How can a binder grip a surface where small hydrophobic patches lie among charges of both signs and exposed backbone groups? It has to cover the nonpolar atoms while finding partners for the polar ones it takes out of water. That was the problem posed by this site on a PadR N-terminal domain-containing transcription regulator from Bacillota.

Target sequence: MAREKYQTLTEQMFYILICLKNEACGVDIMKMAAELTDGRVLIGPGTLYSLLDNFVKEKMIIETKTENRKKSYIITNLGEEMLEKEYRRLTKQKSDYEALVKGGGQDER

The binder was a 118-residue nanobody, numbered sequentially rather than by an antibody scheme.

Starting sequence: EVQLVESGGRLVRTGGSLRLSCAASGSLSSFYDIGWFRQAPGKEREVVALIYISDGRTWHADFVKGRFTISRDNAKNTVYLQMNSLKPEDTAVYYCAAFSQETLKDYWGQGTQVTVSS

Every structure and outcome here was computed, and none was confirmed by experiment. Each trial made one or two swaps in the current lead, the best binder up to that point.

## Trial 1: Position 57

The first swap was arginine 57 to lysine, in CDR2. The arginine formed a salt bridge with target Glu80 while lying near the positive target Lys21. With lysine introduced, what we saw was looser predicted binding, and the swap was dropped. The variant could not be placed reliably on the target. Since the charge was kept, arginine's reach or hydrogen-bonding geometry may have mattered.

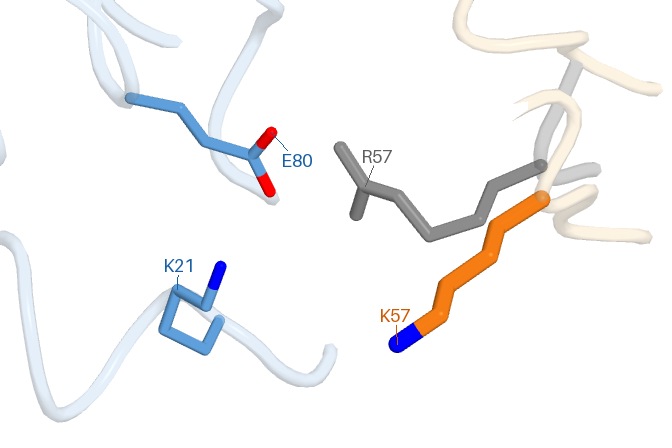
Arginine 57 to lysine near target Lys21 and Glu80, with the old side chain gray, the new one orange and target residues blue. Here and below, any dashes link polar atoms that lie close in one sampled model; the text counts only contacts that most of the models share.

## Trial 2: Positions 32 and 52

Tyrosine 32 to histidine was paired with tyrosine 52 to histidine. In CDR1, Tyr32 hydrogen-bonded to target Arg3 and rested against target Asn77, Leu78 and Glu81. In CDR2, Tyr52 bonded to the backbone of target Ile75 and covered target Thr76, Asn77 and Glu80. Our model suggested that the pair hindered recognition, so both tyrosines stayed. No dependable complex emerged. Smaller, more polar rings might cover this surface poorly, but neither swap could be blamed alone.

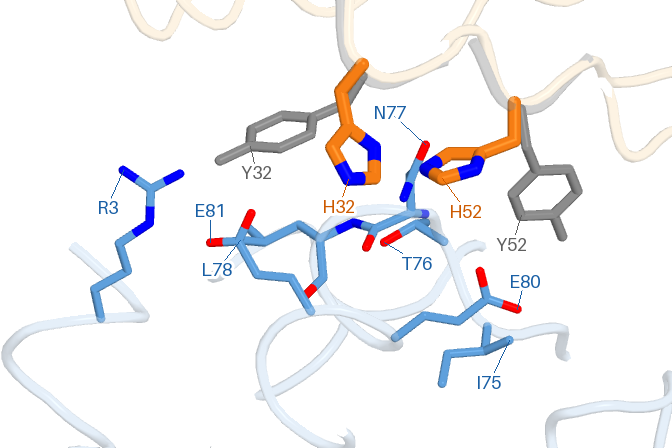
Tyrosines 32 and 52 to histidine, overlaid on the earlier pose near target Arg3, Ile75 and Asn77.

## Trial 3: Position 32

Tyrosine 32 to phenylalanine kept the ring that lay against target Asn77, Leu78 and Glu81, minus the hydroxyl that bonded to target Arg3. When this swap entered the current lead, predicted binding declined, and it was set aside. The new contacts were uncertain; perhaps a rigid, wholly nonpolar ring sat poorly among these polar neighbours.

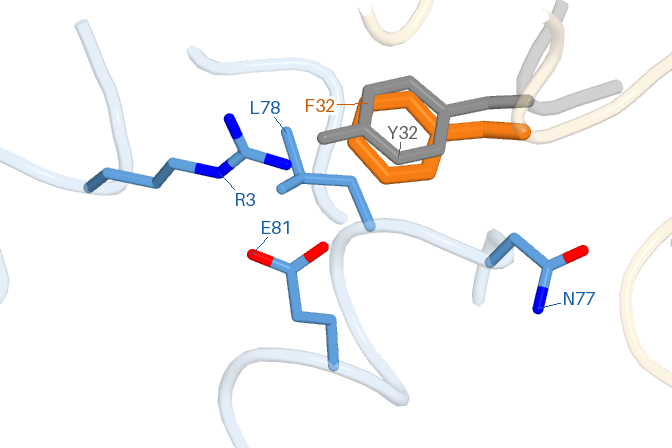
Tyrosine 32 to phenylalanine beside target Arg3, Asn77, Leu78 and Glu81.

## Trial 4: Position 57

Arginine 57 to glutamate reversed the charge of a residue that paired with target Glu80 and sat near target Lys21. For modelled binding, the swap was detrimental, and arginine stayed. The binding geometry was unresolved, but repulsion from Glu80 plausibly outweighed any attraction to Lys21.

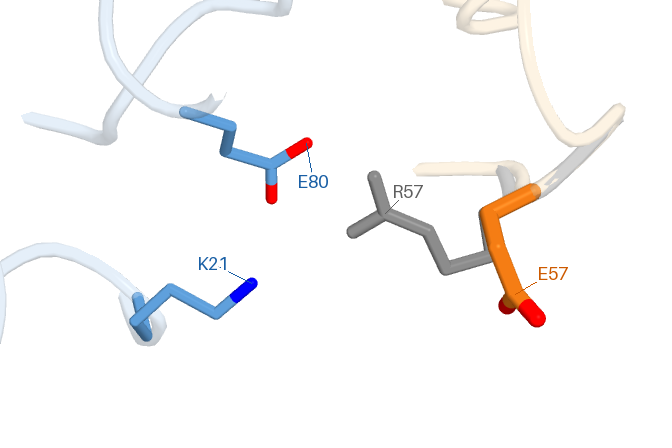
Arginine 57 to glutamate, overlaid on the earlier pose beside target Lys21 and Glu80.

## Trial 5: Position 32

Tyrosine 32 to glutamate put an acid where the tyrosine had met target Arg3, Asn77, Leu78 and Glu81. Once it was introduced, we saw looser predicted binding, leaving the lead unchanged. No trustworthy arrangement was found. Glutamate could in principle pair with Arg3, but it probably offered too little nonpolar surface and repelled Glu81.

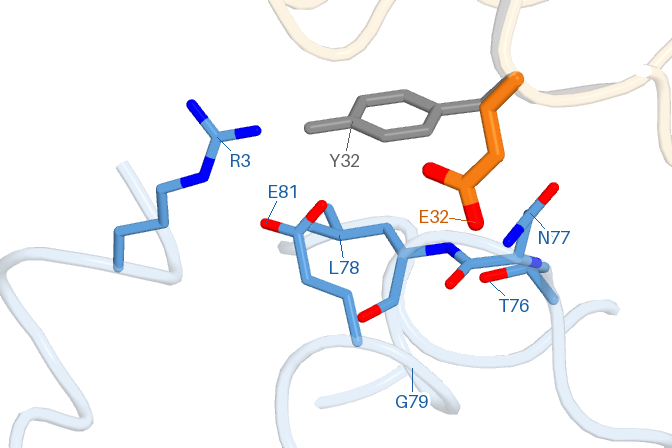
Tyrosine 32 to glutamate, overlaid on the earlier pose near target Arg3, Asn77, Leu78 and Glu81.

## Trial 6: Position 101

Glutamine 101 to arginine changed a CDR3 residue that had no consistent contact with the target. Our model suggested that the swap enhanced recognition, and this variant became the current lead. Arg101 formed a salt bridge with target Glu81. The likely benefit was that a long, positive side chain reached an acid on the target helix without giving up an established contact of its own.

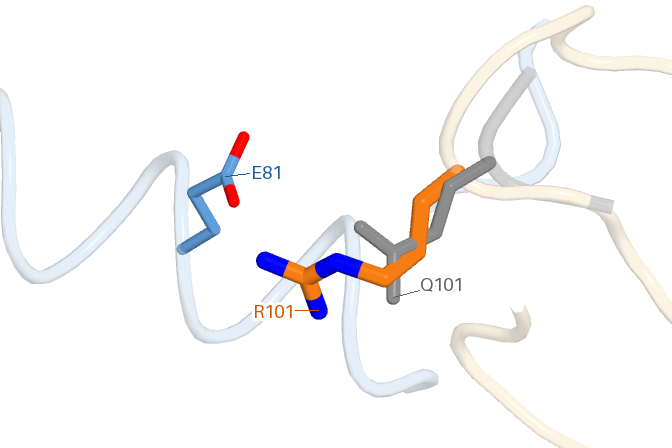
Glutamine 101 to arginine beside target Glu81.

## Trial 7: Position 104

Leucine 104 to valine shortened a CDR3 side chain that leaned on target Met1 and Arg3. When it was introduced into the current lead, predicted binding declined sharply, so leucine stayed. The complex was too uncertain to read. In this version of the loop, valine may have lacked the reach to replace leucine.

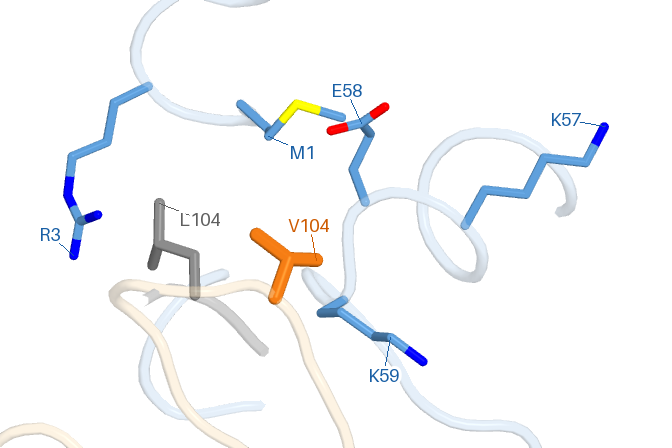
Leucine 104 to valine near target Met1, Arg3 and Lys59.

## Trial 8: Positions 32 and 52

Tyrosine 32 to phenylalanine came with tyrosine 52 to tryptophan. Binder Tyr32 now hydrogen-bonded to target Glu81 as well as Arg3, while Tyr52 bonded to the backbone of target Ile75. For predicted binding, the combination was strongly detrimental, and it was discarded. With no credible placement to inspect, the missing hydroxyls and tryptophan's bulk both remained possible causes.

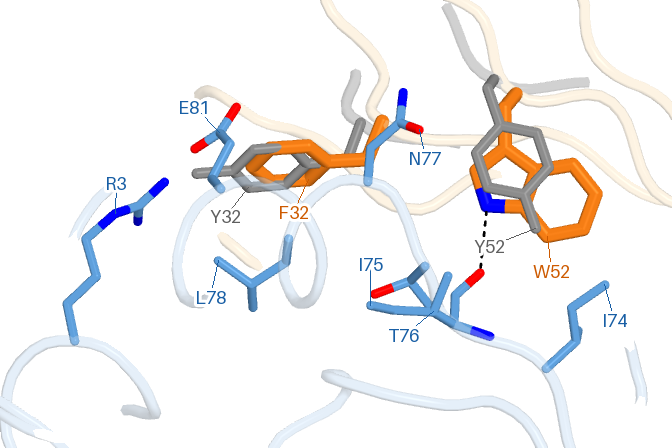
Tyrosine 32 to phenylalanine and tyrosine 52 to tryptophan near target Arg3, Ile75, Asn77 and Glu81.

## Trial 9: Position 32

Tyrosine 32 to methionine put a flexible chain in place of the residue bonded to target Arg3 and Glu81. What we saw was roughly steady predicted binding, and the lead kept tyrosine. Met32 still lay against target Asn77, Leu78 and Glu81, although both hydrogen bonds disappeared, as did binder Arg101's salt bridge. Those bonds therefore seemed dispensable given suitable packing, which methionine may have achieved more readily than phenylalanine.

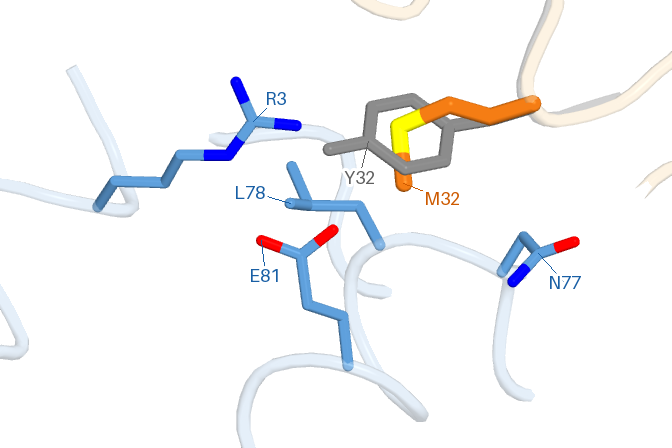
Tyrosine 32 to methionine beside target Arg3, Asn77, Leu78 and Glu81.

## Trial 10: Position 57

Arginine 57 to leucine removed the charge that lay near target Lys21 and paired with target Glu80. Our model suggested that this greatly hindered recognition, and it was not kept. Although leucine's contacts could not be established, a short hydrocarbon cannot form a salt bridge and probably suited these charged neighbours poorly.

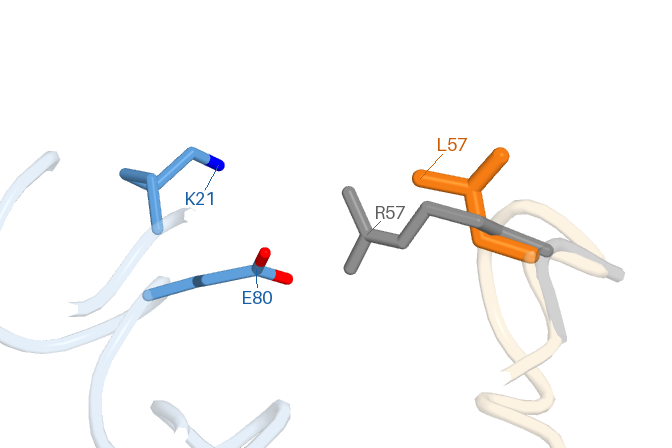
Arginine 57 to leucine, overlaid on the earlier pose beside target Lys21 and Glu80.

## Trial 11: Position 33

Aspartate 33 to threonine altered a CDR1 residue that touched target Asn77 and hydrogen-bonded to its backbone. With this swap in the current lead, computed binding fell steeply, and aspartate stayed. No clear binding mode emerged. Threonine branches close to the main chain and may have been unable to present its hydroxyl where the bond required.

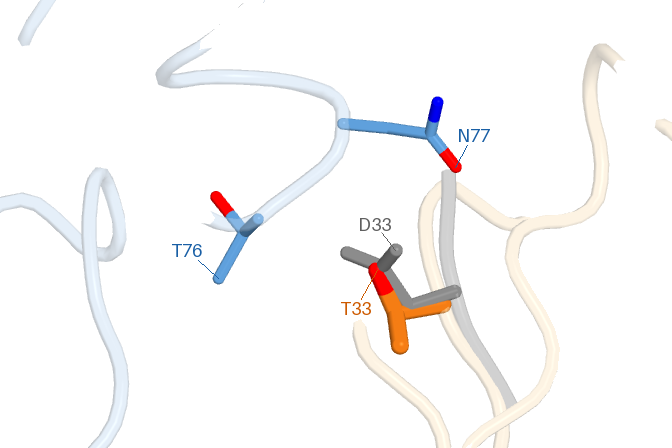
Aspartate 33 to threonine beside target Thr76 and Asn77.

## Trial 12: Position 33

Aspartate 33 to asparagine replaced the acid bonded to the backbone of target Asn77 with an amide of similar shape. For predicted binding, the swap was highly beneficial, and it joined Arg101 in the current lead. Asn33 kept the backbone bond, and binder Ile53 gained a main-chain hydrogen bond to target Asn77, while binder Trp59 lost contact with target Glu23. A neutral amide is cheaper to remove from water than a carboxylate, which may explain the gain.

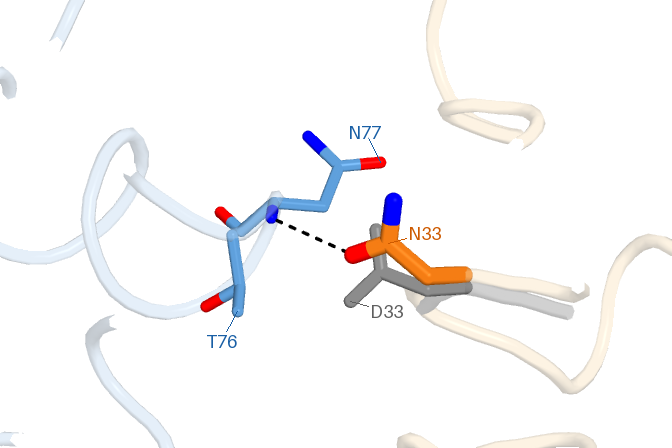
Aspartate 33 to asparagine beside target Thr76 and Asn77.

## Trial 13: Positions 32 and 33

Tyrosine 32 to phenylalanine was combined with asparagine 33 to aspartate. The tyrosine had bonded to target Arg3 and Glu81, the asparagine to the backbone of target Asn77. With both swaps introduced, we saw much looser predicted binding, and neither was retained. Phe32 kept its packing without the hydrogen bonds, Asp33 still bonded to Asn77, and binder Ile53's bond vanished. Earlier single swaps had disfavored each residue, so both probably contributed.

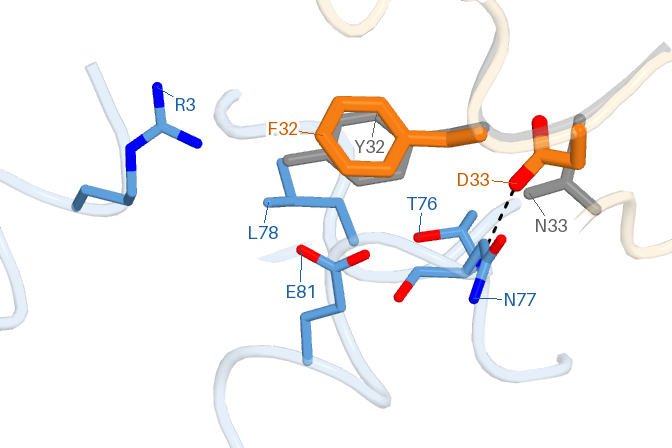
Tyrosine 32 to phenylalanine and asparagine 33 to aspartate near target Arg3, Asn77 and Glu81.

## Trial 14: Position 105

Lysine 105 to glutamate reversed a CDR3 charge that had no lasting partner on the target. Our model suggested that recognition was essentially unaffected, and lysine stayed. Glu105 only grazed target Lys59, apparently too little for the opposite charges to matter.

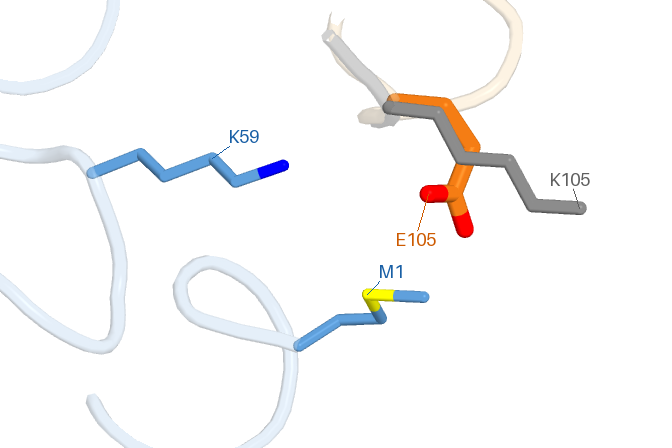
Lysine 105 to glutamate near target Met1 and Lys59.

## Trial 15: Position 52

Tyrosine 52 to lysine replaced the residue that covered target Thr76, Asn77 and Glu80 and bonded to the backbone of target Ile75. When lysine entered the current lead, modelled binding declined greatly, so the swap was rejected. The variant's placement was doubtful. Any attraction to Glu80 presumably failed to repay the loss of the flat ring and its hydroxyl.

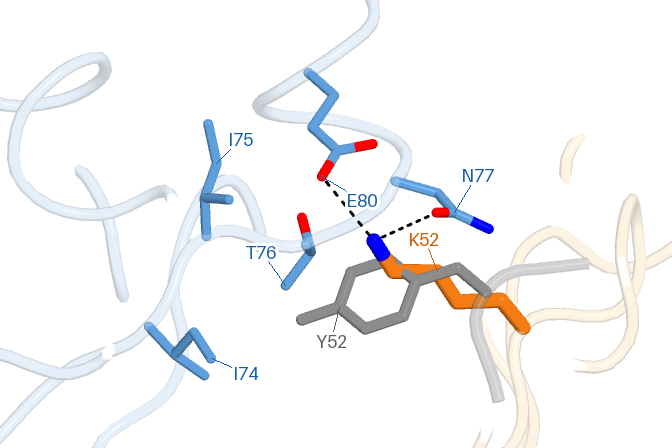
Tyrosine 52 to lysine near target Ile75, Thr76, Asn77 and Glu80.

## Trial 16: Positions 33 and 52

Asparagine 33 to histidine and tyrosine 52 to leucine changed the side chains bonded to the target backbone at Asn77 and Ile75, respectively. For computed binding, the pair was severely detrimental, and the lead stood. The prediction gave no firm structure. Both backbone bonds may have been disrupted, but the two effects could not be separated.

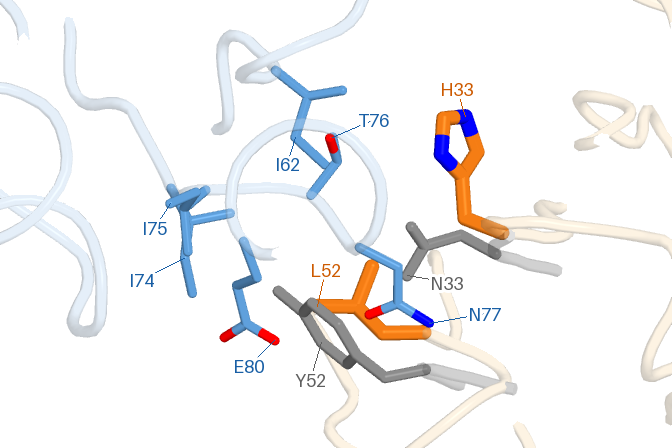
Asparagine 33 to histidine and tyrosine 52 to leucine near target Ile75, Thr76 and Asn77.

## Trial 17: Positions 32 and 99

Tyrosine 32 to phenylalanine accompanied phenylalanine 99 to tyrosine. Binder Tyr32 bonded to target Arg3 and Glu81, while Phe99, in CDR3, rested on target Lys59 and Leu78. On introducing both swaps, we saw far looser predicted binding, and they were dropped. No reliable contacts could be read. Phe32 had already been unfavorable alone, so the effect of Tyr99 remained unknown.

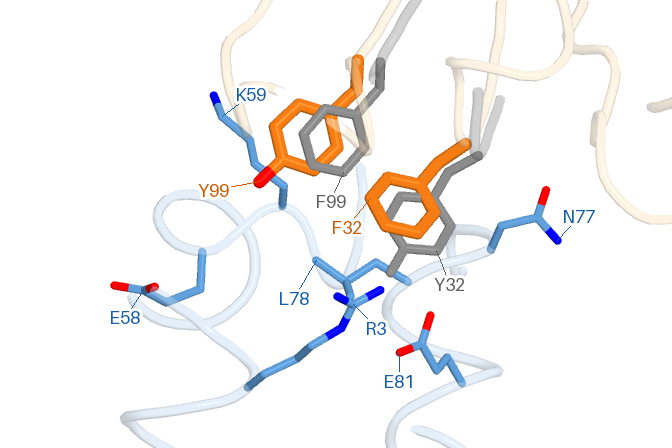
Tyrosine 32 to phenylalanine and phenylalanine 99 to tyrosine near target Arg3, Lys59, Leu78 and Glu81.

## Trial 18: Position 99

Phenylalanine 99 to leucine exchanged the ring against target Lys59 and Leu78 for a smaller aliphatic group. Our model suggested little change in recognition, and the lead kept phenylalanine. Leu99 held both contacts, while binder Asn33, Trp59 and Leu104 gained contacts with target Thr76, Glu23 and Arg3, respectively. The position appeared to need nonpolar surface more than an aromatic ring.

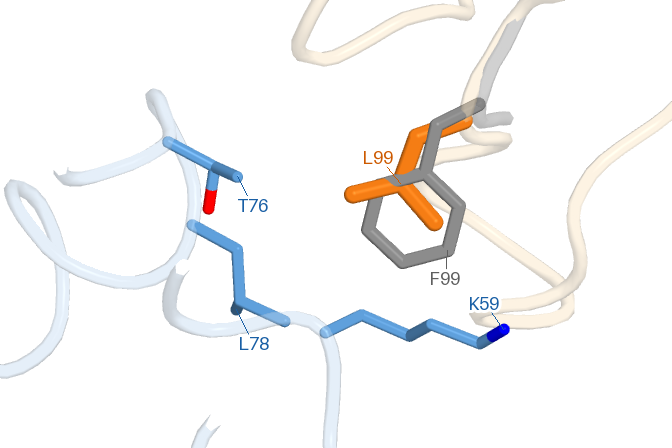
Phenylalanine 99 to leucine beside target Lys59, Thr76 and Leu78.

## Trial 19: Positions 99 and 104

Phenylalanine 99 to isoleucine was paired with leucine 104 to valine. The phenylalanine had touched target Lys59 and Leu78, and the leucine target Met1. When both swaps entered the current lead, predicted binding improved, and both were kept.

Ile99 lay against target Lys59 and Thr76, and Val104 against target Met1 and Lys59. Binder Asn33 gained contact with target Thr76, binder Leu50 replaced Phe37 against target Ile62, and binder Tyr32 lost its bond to target Glu81. Val104 had been strongly unfavorable in an earlier lead, so its effect seemed to depend on context. The two smaller residues may have settled together around Lys59, but Ile99 was never tried alone, and Asn33 had also arrived in the meantime.

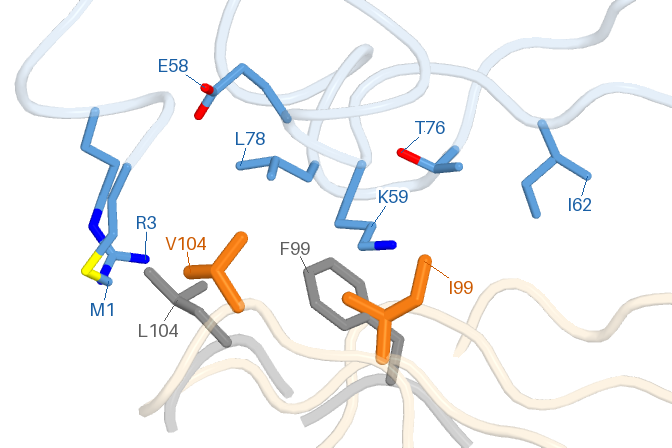
Phenylalanine 99 to isoleucine and leucine 104 to valine near target Met1, Lys59, Ile62 and Thr76.

## What the target wanted

The lead from trial 19 was the best overall, with a confidently modelled interface and far better predicted binding than the start. It carried aspartate 33 to asparagine, phenylalanine 99 to isoleucine, glutamine 101 to arginine and leucine 104 to valine.

Final sequence: EVQLVESGGRLVRTGGSLRLSCAASGSLSSFYNIGWFRQAPGKEREVVALIYISDGRTWHADFVKGRFTISRDNAKNTVYLQMNSLKPEDTAVYYCAAISRETVKDYWGQGTQVTVSS

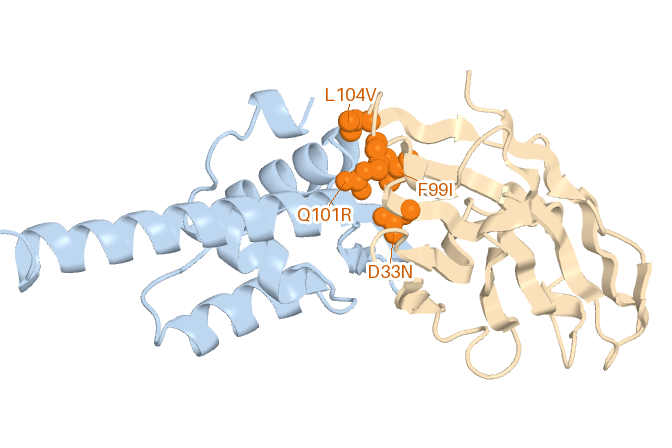
The whole final complex, with the target pale blue, the binder pale orange and side chains that differ from the start as orange spheres.

The predictions favored neutral hydrogen-bonding partners around target Ile75 to Asn77: asparagine at binder position 33 and tyrosine at 52, supported by Ser54 and the backbone of Ile53. They favored arginines at binder positions 57 and 101 to meet target Glu80 and Glu81, and tyrosine or methionine at 32 to cover the start of that helix. Near target Lys59, they favored nonpolar residues at binder positions 99 and 104, best as isoleucine and valine together. Binder Asp106 paired with that lysine, and binder Val47 and Trp59 covered the target's strands, though these positions went untested.

The predictions argued against lysine, glutamate or leucine at binder position 57, phenylalanine or glutamate at 32, aspartate or threonine at 33, lysine at 52, and valine at 104 without the accompanying changes. Overall, they favored charge where it could complete a salt bridge, and neutral, well-fitted polar groups where the target offered its backbone.